Side-chain replacements in a nanobody against a META domain-containing protein

The target was a META domain-containing protein from Paracoccaceae.

Target sequence: MALATGACIADETMTTEPETGSAWELLRLDGAPFPARATLTFPEPGLVAGLAPCNSFSGDLLAPLPAFRLGPARVTRRACADLPAEGRFFAALGAVTMAAVQGDTLTLSAPGGPEMIFARVQP

Starting nanobody, numbered sequentially along the chain: QLQLVESGGGLVQAGGSLRLSCTASGSVDDMGWFRQGPGKEREFVAYIAEIVGMIYYADSVKGRFTISRDNAKNTLYLQMNSLKSEDTAVYYCAAVYPSGGKYRDVWGKGTRVTVSS

The predicted pose of the binder on its target:
């Protein structure tokens, strides 16, 4: 169903990149609900930050969006019971290569690799 | 599916030492130890977060326990010294590893440690 020119509706099939200032909460990792809290934010162009299950983190993007190539993360040094979930989060985040936003959903993915589904969170 | 097998548990007097082992059936990234005491929830003990390059210890075990691993043998160790009765628990090994391009966590069945006074 193509959109008519004179009545443009935001098409749910359009993909964009995550905008500066946006914030996202991880809902699913590799098709399953994520068992802990994790967030991703884009505070400045080329910068990613967020909360992993046990720690806060930040890192530089090594390529412009919509490519997603996170460099070495700077991670706080806190331990908690969710460290295995945090390990999965960081492993996936380091392996994804693409970012796509459709409405209130951010998908990070890689061909043959992890898939991370986030929901937009509002300030 | 990757498997983890713990060993080295047993009965020991307070002040004594034990060394736990956890052997993985294949390569793993993160590995760590958790424990569950009688009537308690499972708690963190020590963890090698290889993915982010960190080693963590619970405050209750710092200075007494040492976590280490031998990657050639896919084996994680926990050296437990100066054991106390509150260290009595089933100790579980956990690991994070890739499978089919995705990351999973897996838990062993545990090894029982009993510290007698």

However plausible they may seem, all structures and binding effects described here were computed, not measured.

In the first round, our model suggested that D105W greatly hindered recognition of the target. Binder Asp105 had rested against Arg88, on a target helix, and formed a salt bridge with it. With tryptophan there, no reliable bound arrangement emerged. The charge was gone, but the bulky indole ring may also have been too large for the site. The starting design remained the current lead.

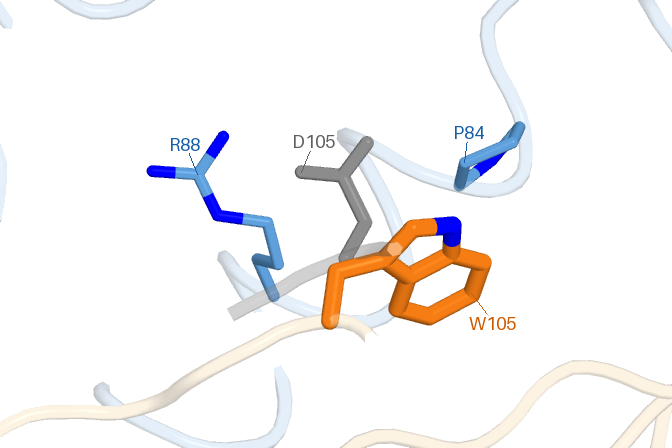
D105W near target Pro84 and Arg88, with the old side chain in gray, the new one in orange and target residues in blue. In every panel, a dashed line is a polar contact in that particular model; only those that persist from model to model count as bonds in the text.

Owing to V96Y, the complex was predicted to weaken sharply. Binder Val96 had fitted against target Pro84, Gly87 and Arg88, whereas the tyrosine variant could not be placed with confidence. Glycine has no side chain and lets a partner approach a helix closely, which probably left little room for an aromatic ring. Valine was kept.

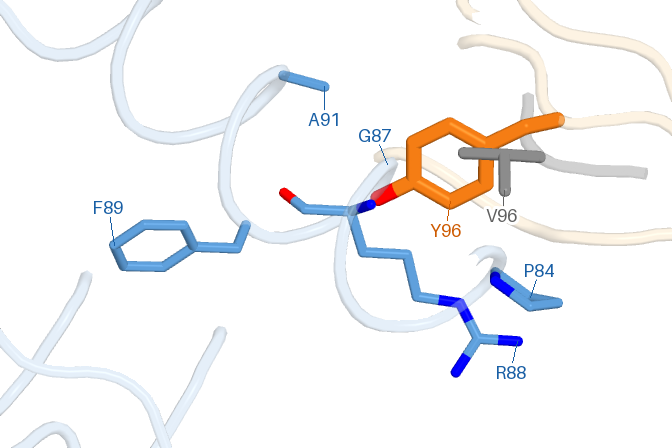
V96Y with target Pro84, Gly87, Arg88, Phe89 and Ala91.

Following I51P, the nanobody was expected to bind the target much more weakly. Its Ile51 had covered a nonpolar patch formed by target Gly87, Phe90 and Ala91, and the variant gave no convincing complex. Proline has less reach and restricts the backbone, so it may have both uncovered the patch and distorted the binder loop. It was discarded.

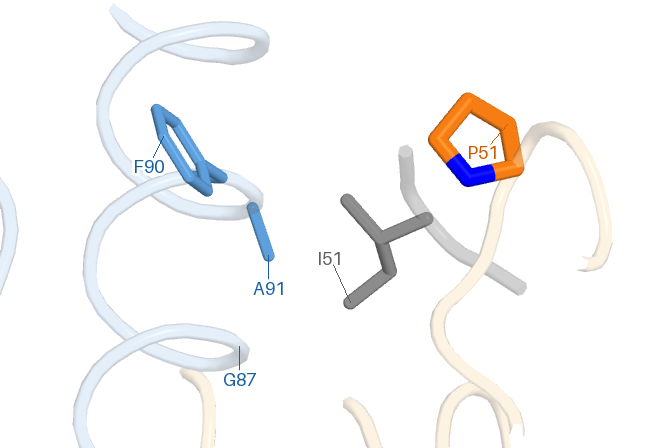
I51P laid onto the earlier design's pose, with target Gly87, Phe90 and Ala91.

The M54K variant, built from the current lead, was predicted to be the stronger binder. Binder Met54 had leaned on Arg77 in a target loop. Lys54 met target Val75 instead, and neighboring binder Ile55 gained a backbone hydrogen bond to Arg77. Lysine can pack through its methylene groups while leaving its charge in water, and this perhaps let the two chains settle together. The variant became the current lead.

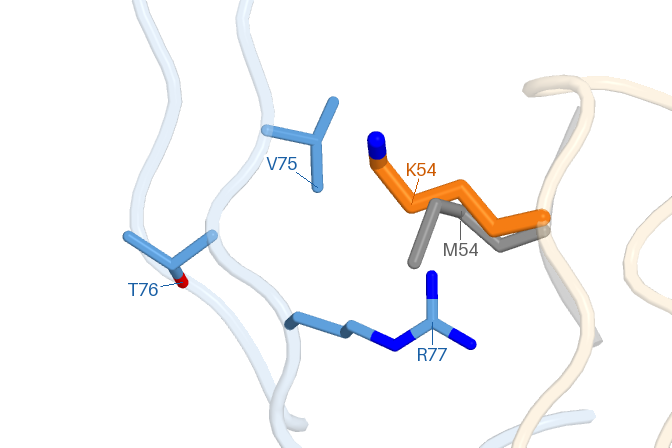
M54K beside target Val75, Thr76 and Arg77.

Applied to the current lead, R104Y favored binding in the model. Both the old and the new side chain only grazed target Arg88, so direct contacts did not explain the gain. Removing a positive charge near that arginine may have helped, or the ring may have supported the binder's own loop. Tyr104 was carried forward with Lys54.

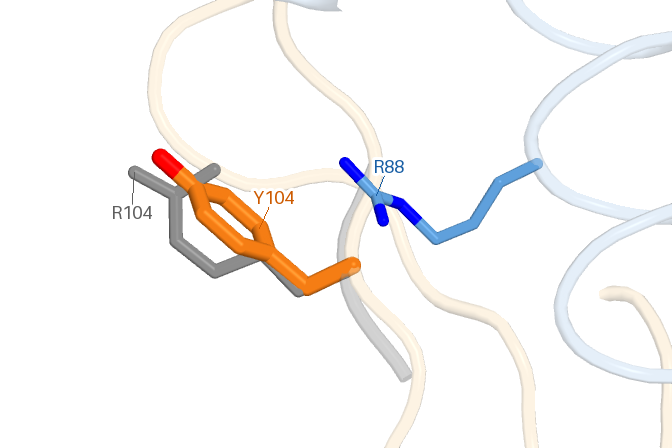
R104Y beside target Arg88.

Our model suggested that D30N in the binder severely hindered recognition. Asparagine, like aspartate, made only marginal contact with target Gly87. Elsewhere, however, binder Tyr47 lost its hydrogen bond to the backbone of target Leu83, and binder Ile51 parted from Gly87. The aspartate may therefore have helped to position the binding surface indirectly, and it was retained.

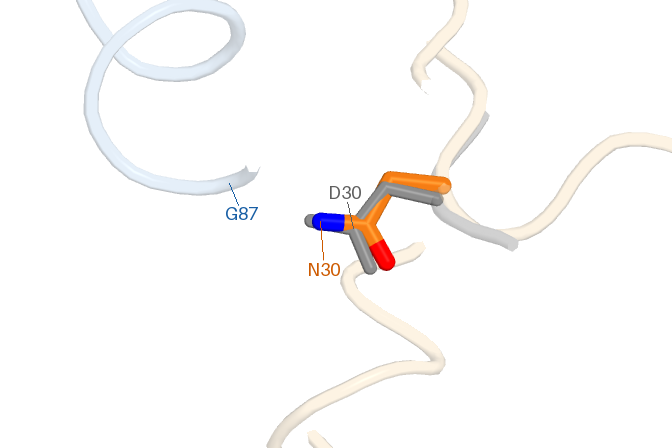
Binder replacement D30N near target Gly87.

Owing to Y104N, the modelled complex weakened greatly. The glancing contact with target Arg88 persisted, but a salt bridge that joined binder Lys102 to target Asp30 in the current lead disappeared. A small polar side chain perhaps held the surrounding loop less well than tyrosine, which stayed in place.

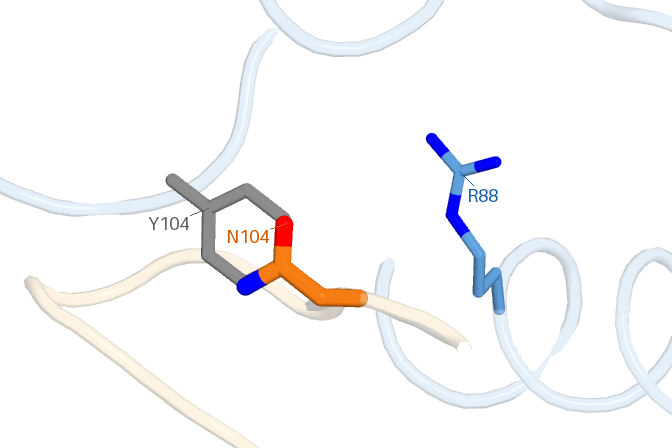
Y104N beside target Arg88.

Following D105E, the nanobody was predicted to bind about as strongly as before. In the current lead, Asp105 touched target Pro84 and Arg88 and was salt-bridged to the latter, while Glu105 kept only the Pro84 contact. The bridge thus appeared dispensable, at least with an acidic residue still present, and its loss alone was unlikely to explain the tryptophan result. Aspartate was kept.

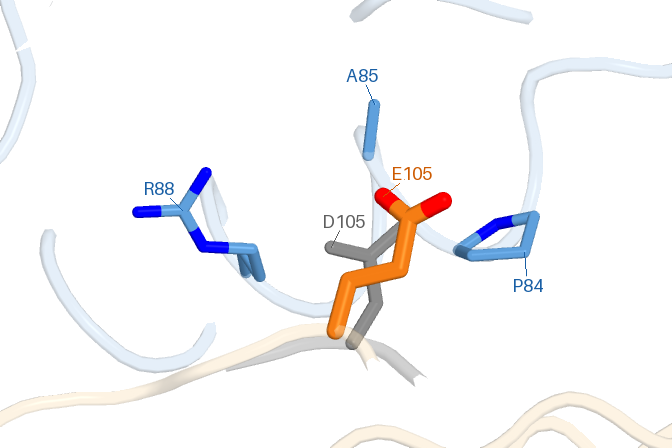
D105E with target Pro84, Ala85 and Arg88.

The V52I variant was built from the current lead and was computed to be neither stronger nor weaker as a binder. Both side chains lay against target Val75 and Phe90. This hydrophobic site seemed to accept the extra carbon without rewarding it, and Val52 remained.

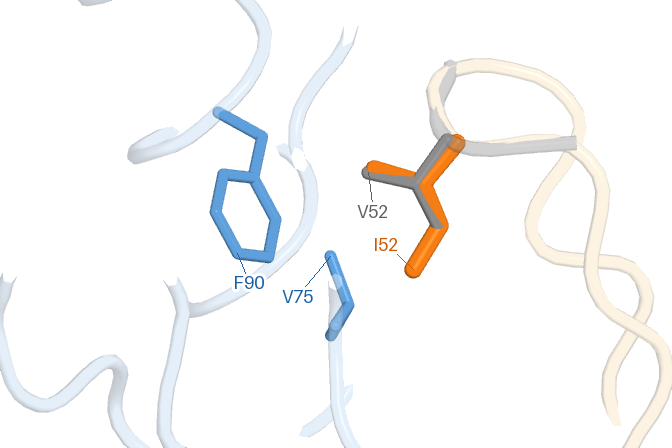
V52I with target Val75 and Phe90.

Applied to the current lead, Y104E strongly disfavored predicted binding. Despite its complementary charge, glutamate merely brushed target Arg88, as tyrosine had. Binder Tyr103 gained packing against Arg88, but binder Lys102 again lost its salt bridge to target Asp30. A nearby opposite charge apparently could not substitute for the ring, and the replacement was dropped.

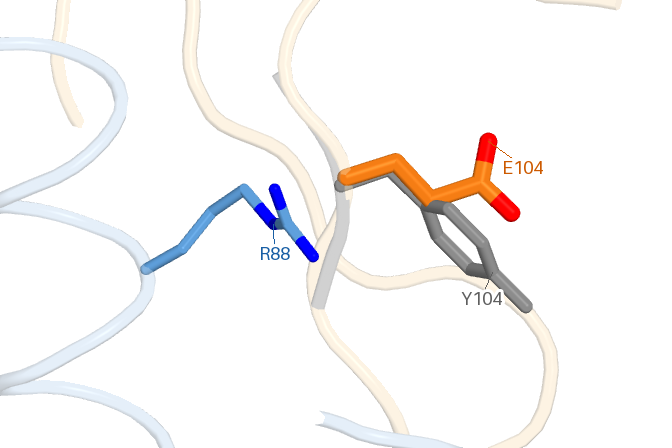
Y104E beside target Arg88.

Our model suggested that I51D greatly hindered recognition of the target. Where isoleucine had contacted target Gly87, Phe90 and Ala91, aspartate yielded no trustworthy binding geometry. Burying a carboxylate against nonpolar groups strips away its water without supplying a partner, a likely cause of the decline. The current lead was unchanged.

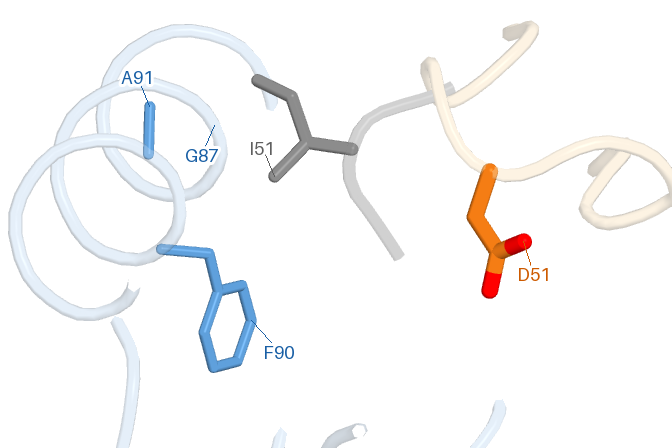
I51D laid onto the earlier design's pose, with target Gly87, Phe90 and Ala91.

Owing to I51L, the complex was expected to weaken markedly. Leucine still reached target Ala91 but no longer Gly87 or Phe90, and the bridge from binder Lys102 to target Asp30 was lost. Leucine and isoleucine differ only in where they branch, so the patch appeared to select for shape as well as hydrophobicity. Ile51 was retained.

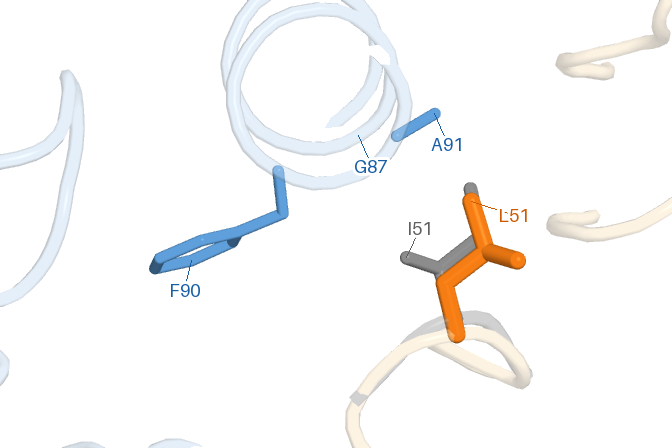
I51L with target Gly87, Phe90 and Ala91.

Following Y104Q, the nanobody bound far more weakly in the model. Position 104 still only skimmed target Arg88. Binder Lys102 gained contact with target Gly113, as did binder Tyr103 with Arg88, but Lys102 gave up its bridge to target Asp30. Binder Val96 and Asp105 also lost touch with target Gly87 and Pro84, respectively. Asparagine, glutamate and glutamine had all cost the same bridge, suggesting that tyrosine helped to organize this loop, and it was kept.

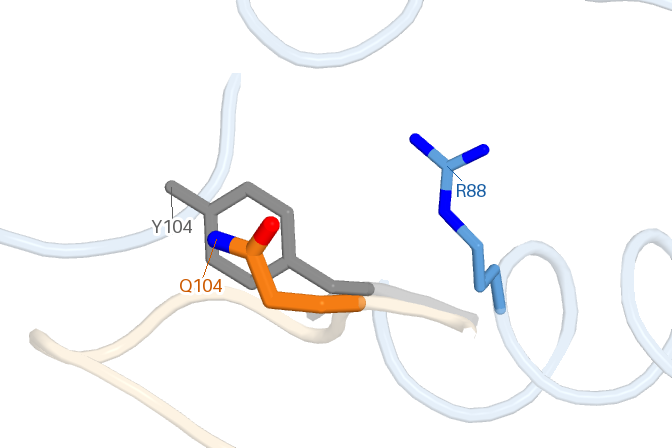
Y104Q beside target Arg88.

The A94W variant, built from the current lead, was predicted to be much the weaker binder. Binder Ala94 had scarcely reached target Pro84, and tryptophan packed against it. In exchange, binder Phe34, Tyr47 and Ile51 lost their respective contacts with target Ala81, Pro84 and Gly87. The large ring probably wedged the surfaces apart, and it was not adopted.

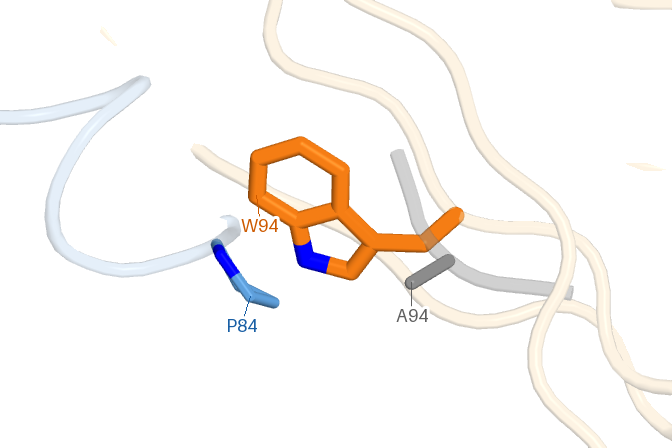
A94W beside target Pro84.

Applied to the current lead, V96T heavily disfavored binding in the model. Threonine preserved valine's contacts with target Pro84 and Arg88 but not with Gly87. Binder Ile51 also left Gly87, and binder Lys102 lost its bridge to target Asp30, although binder Tyr103 gained packing against Arg88. Because threonine is close to valine in size, its polar hydroxyl was the likely difficulty. Val96 stayed.

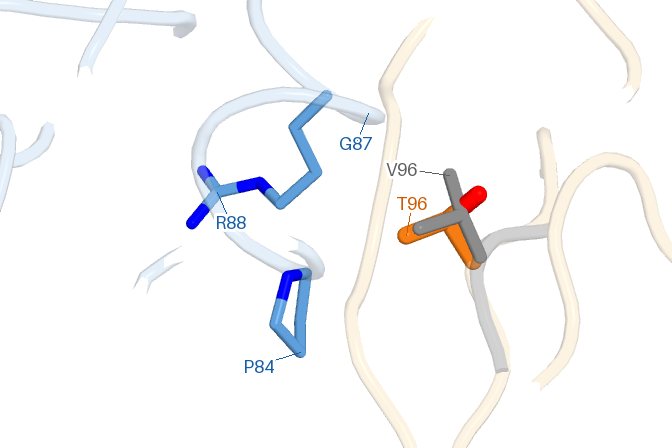
V96T with target Pro84, Gly87 and Arg88.

Our model suggested that D29L enhanced recognition of the target. Neither aspartate nor leucine at this binder position made a persistent target contact, yet binder Tyr103 gained contacts with Ala92 and Ala95 on the target helix. The effect was presumably indirect, and the contacts did not reveal how it arose. The variant became the current lead.

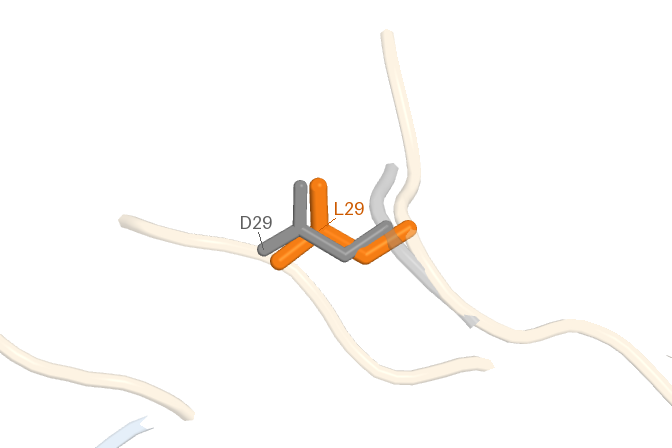
D29L, with no target residue close enough to be drawn.

The best design overall was D29L/M54K/R104Y. It was predicted to bind far better than the starting nanobody, and its interface was modelled with confidence.

Final sequence: QLQLVESGGGLVQAGGSLRLSCTASGSVLDMGWFRQGPGKEREFVAYIAEIVGKIYYADSVKGRFTISRDNAKNTLYLQMNSLKSEDTAVYYCAAVYPSGGKYYDVWGKGTRVTVSS

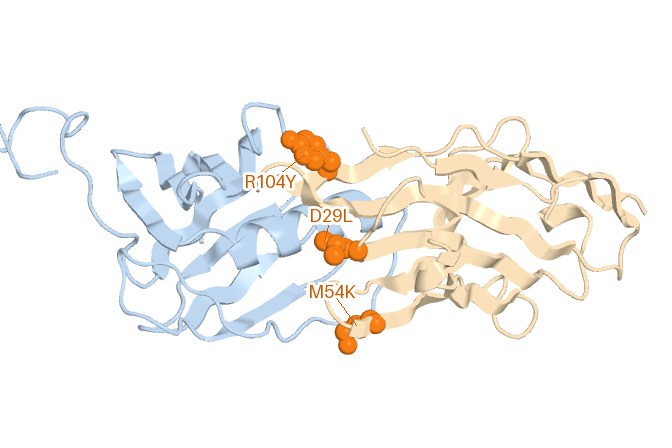
The whole final complex, with the target in pale blue, the binder in pale orange and the side chains changed by D29L/M54K/R104Y as orange spheres.

Taken together, the predictions favored a close, largely nonpolar fit around the target helix running from Leu83 to Ala95. Binder Ile51 and Val96 both met target Gly87, and each position preferred its beta-branched hydrophobic residue to every alternative tried. Binder position 52 accepted valine or isoleucine. The binder's aromatic Phe34, Phe44, Tyr47, Tyr56 and Trp107 covered the start of the helix and the loop before it, with Tyr47 hydrogen-bonded to the backbone of target Leu83, although none of these was varied.

Around this core, the favored design paired binder Lys102 with target Asp30 and the backbone of target Gly113. Binder Tyr103 made a backbone hydrogen bond to target Arg88 and lay against target Ala91, Ala92, Ala95 and Pro114. In the binder, the predictions accepted either acidic residue at 105 and preferred lysine to methionine at 54, despite the like charge of nearby target Arg77. They also favored Leu29, Asp30 and Tyr104, binder residues with little or no target contact. They argued against bulky rings at 94, 96 and 105, added polarity at 51 and 96, altered shape at 51, asparagine at 30, and amide or acidic side chains at 104.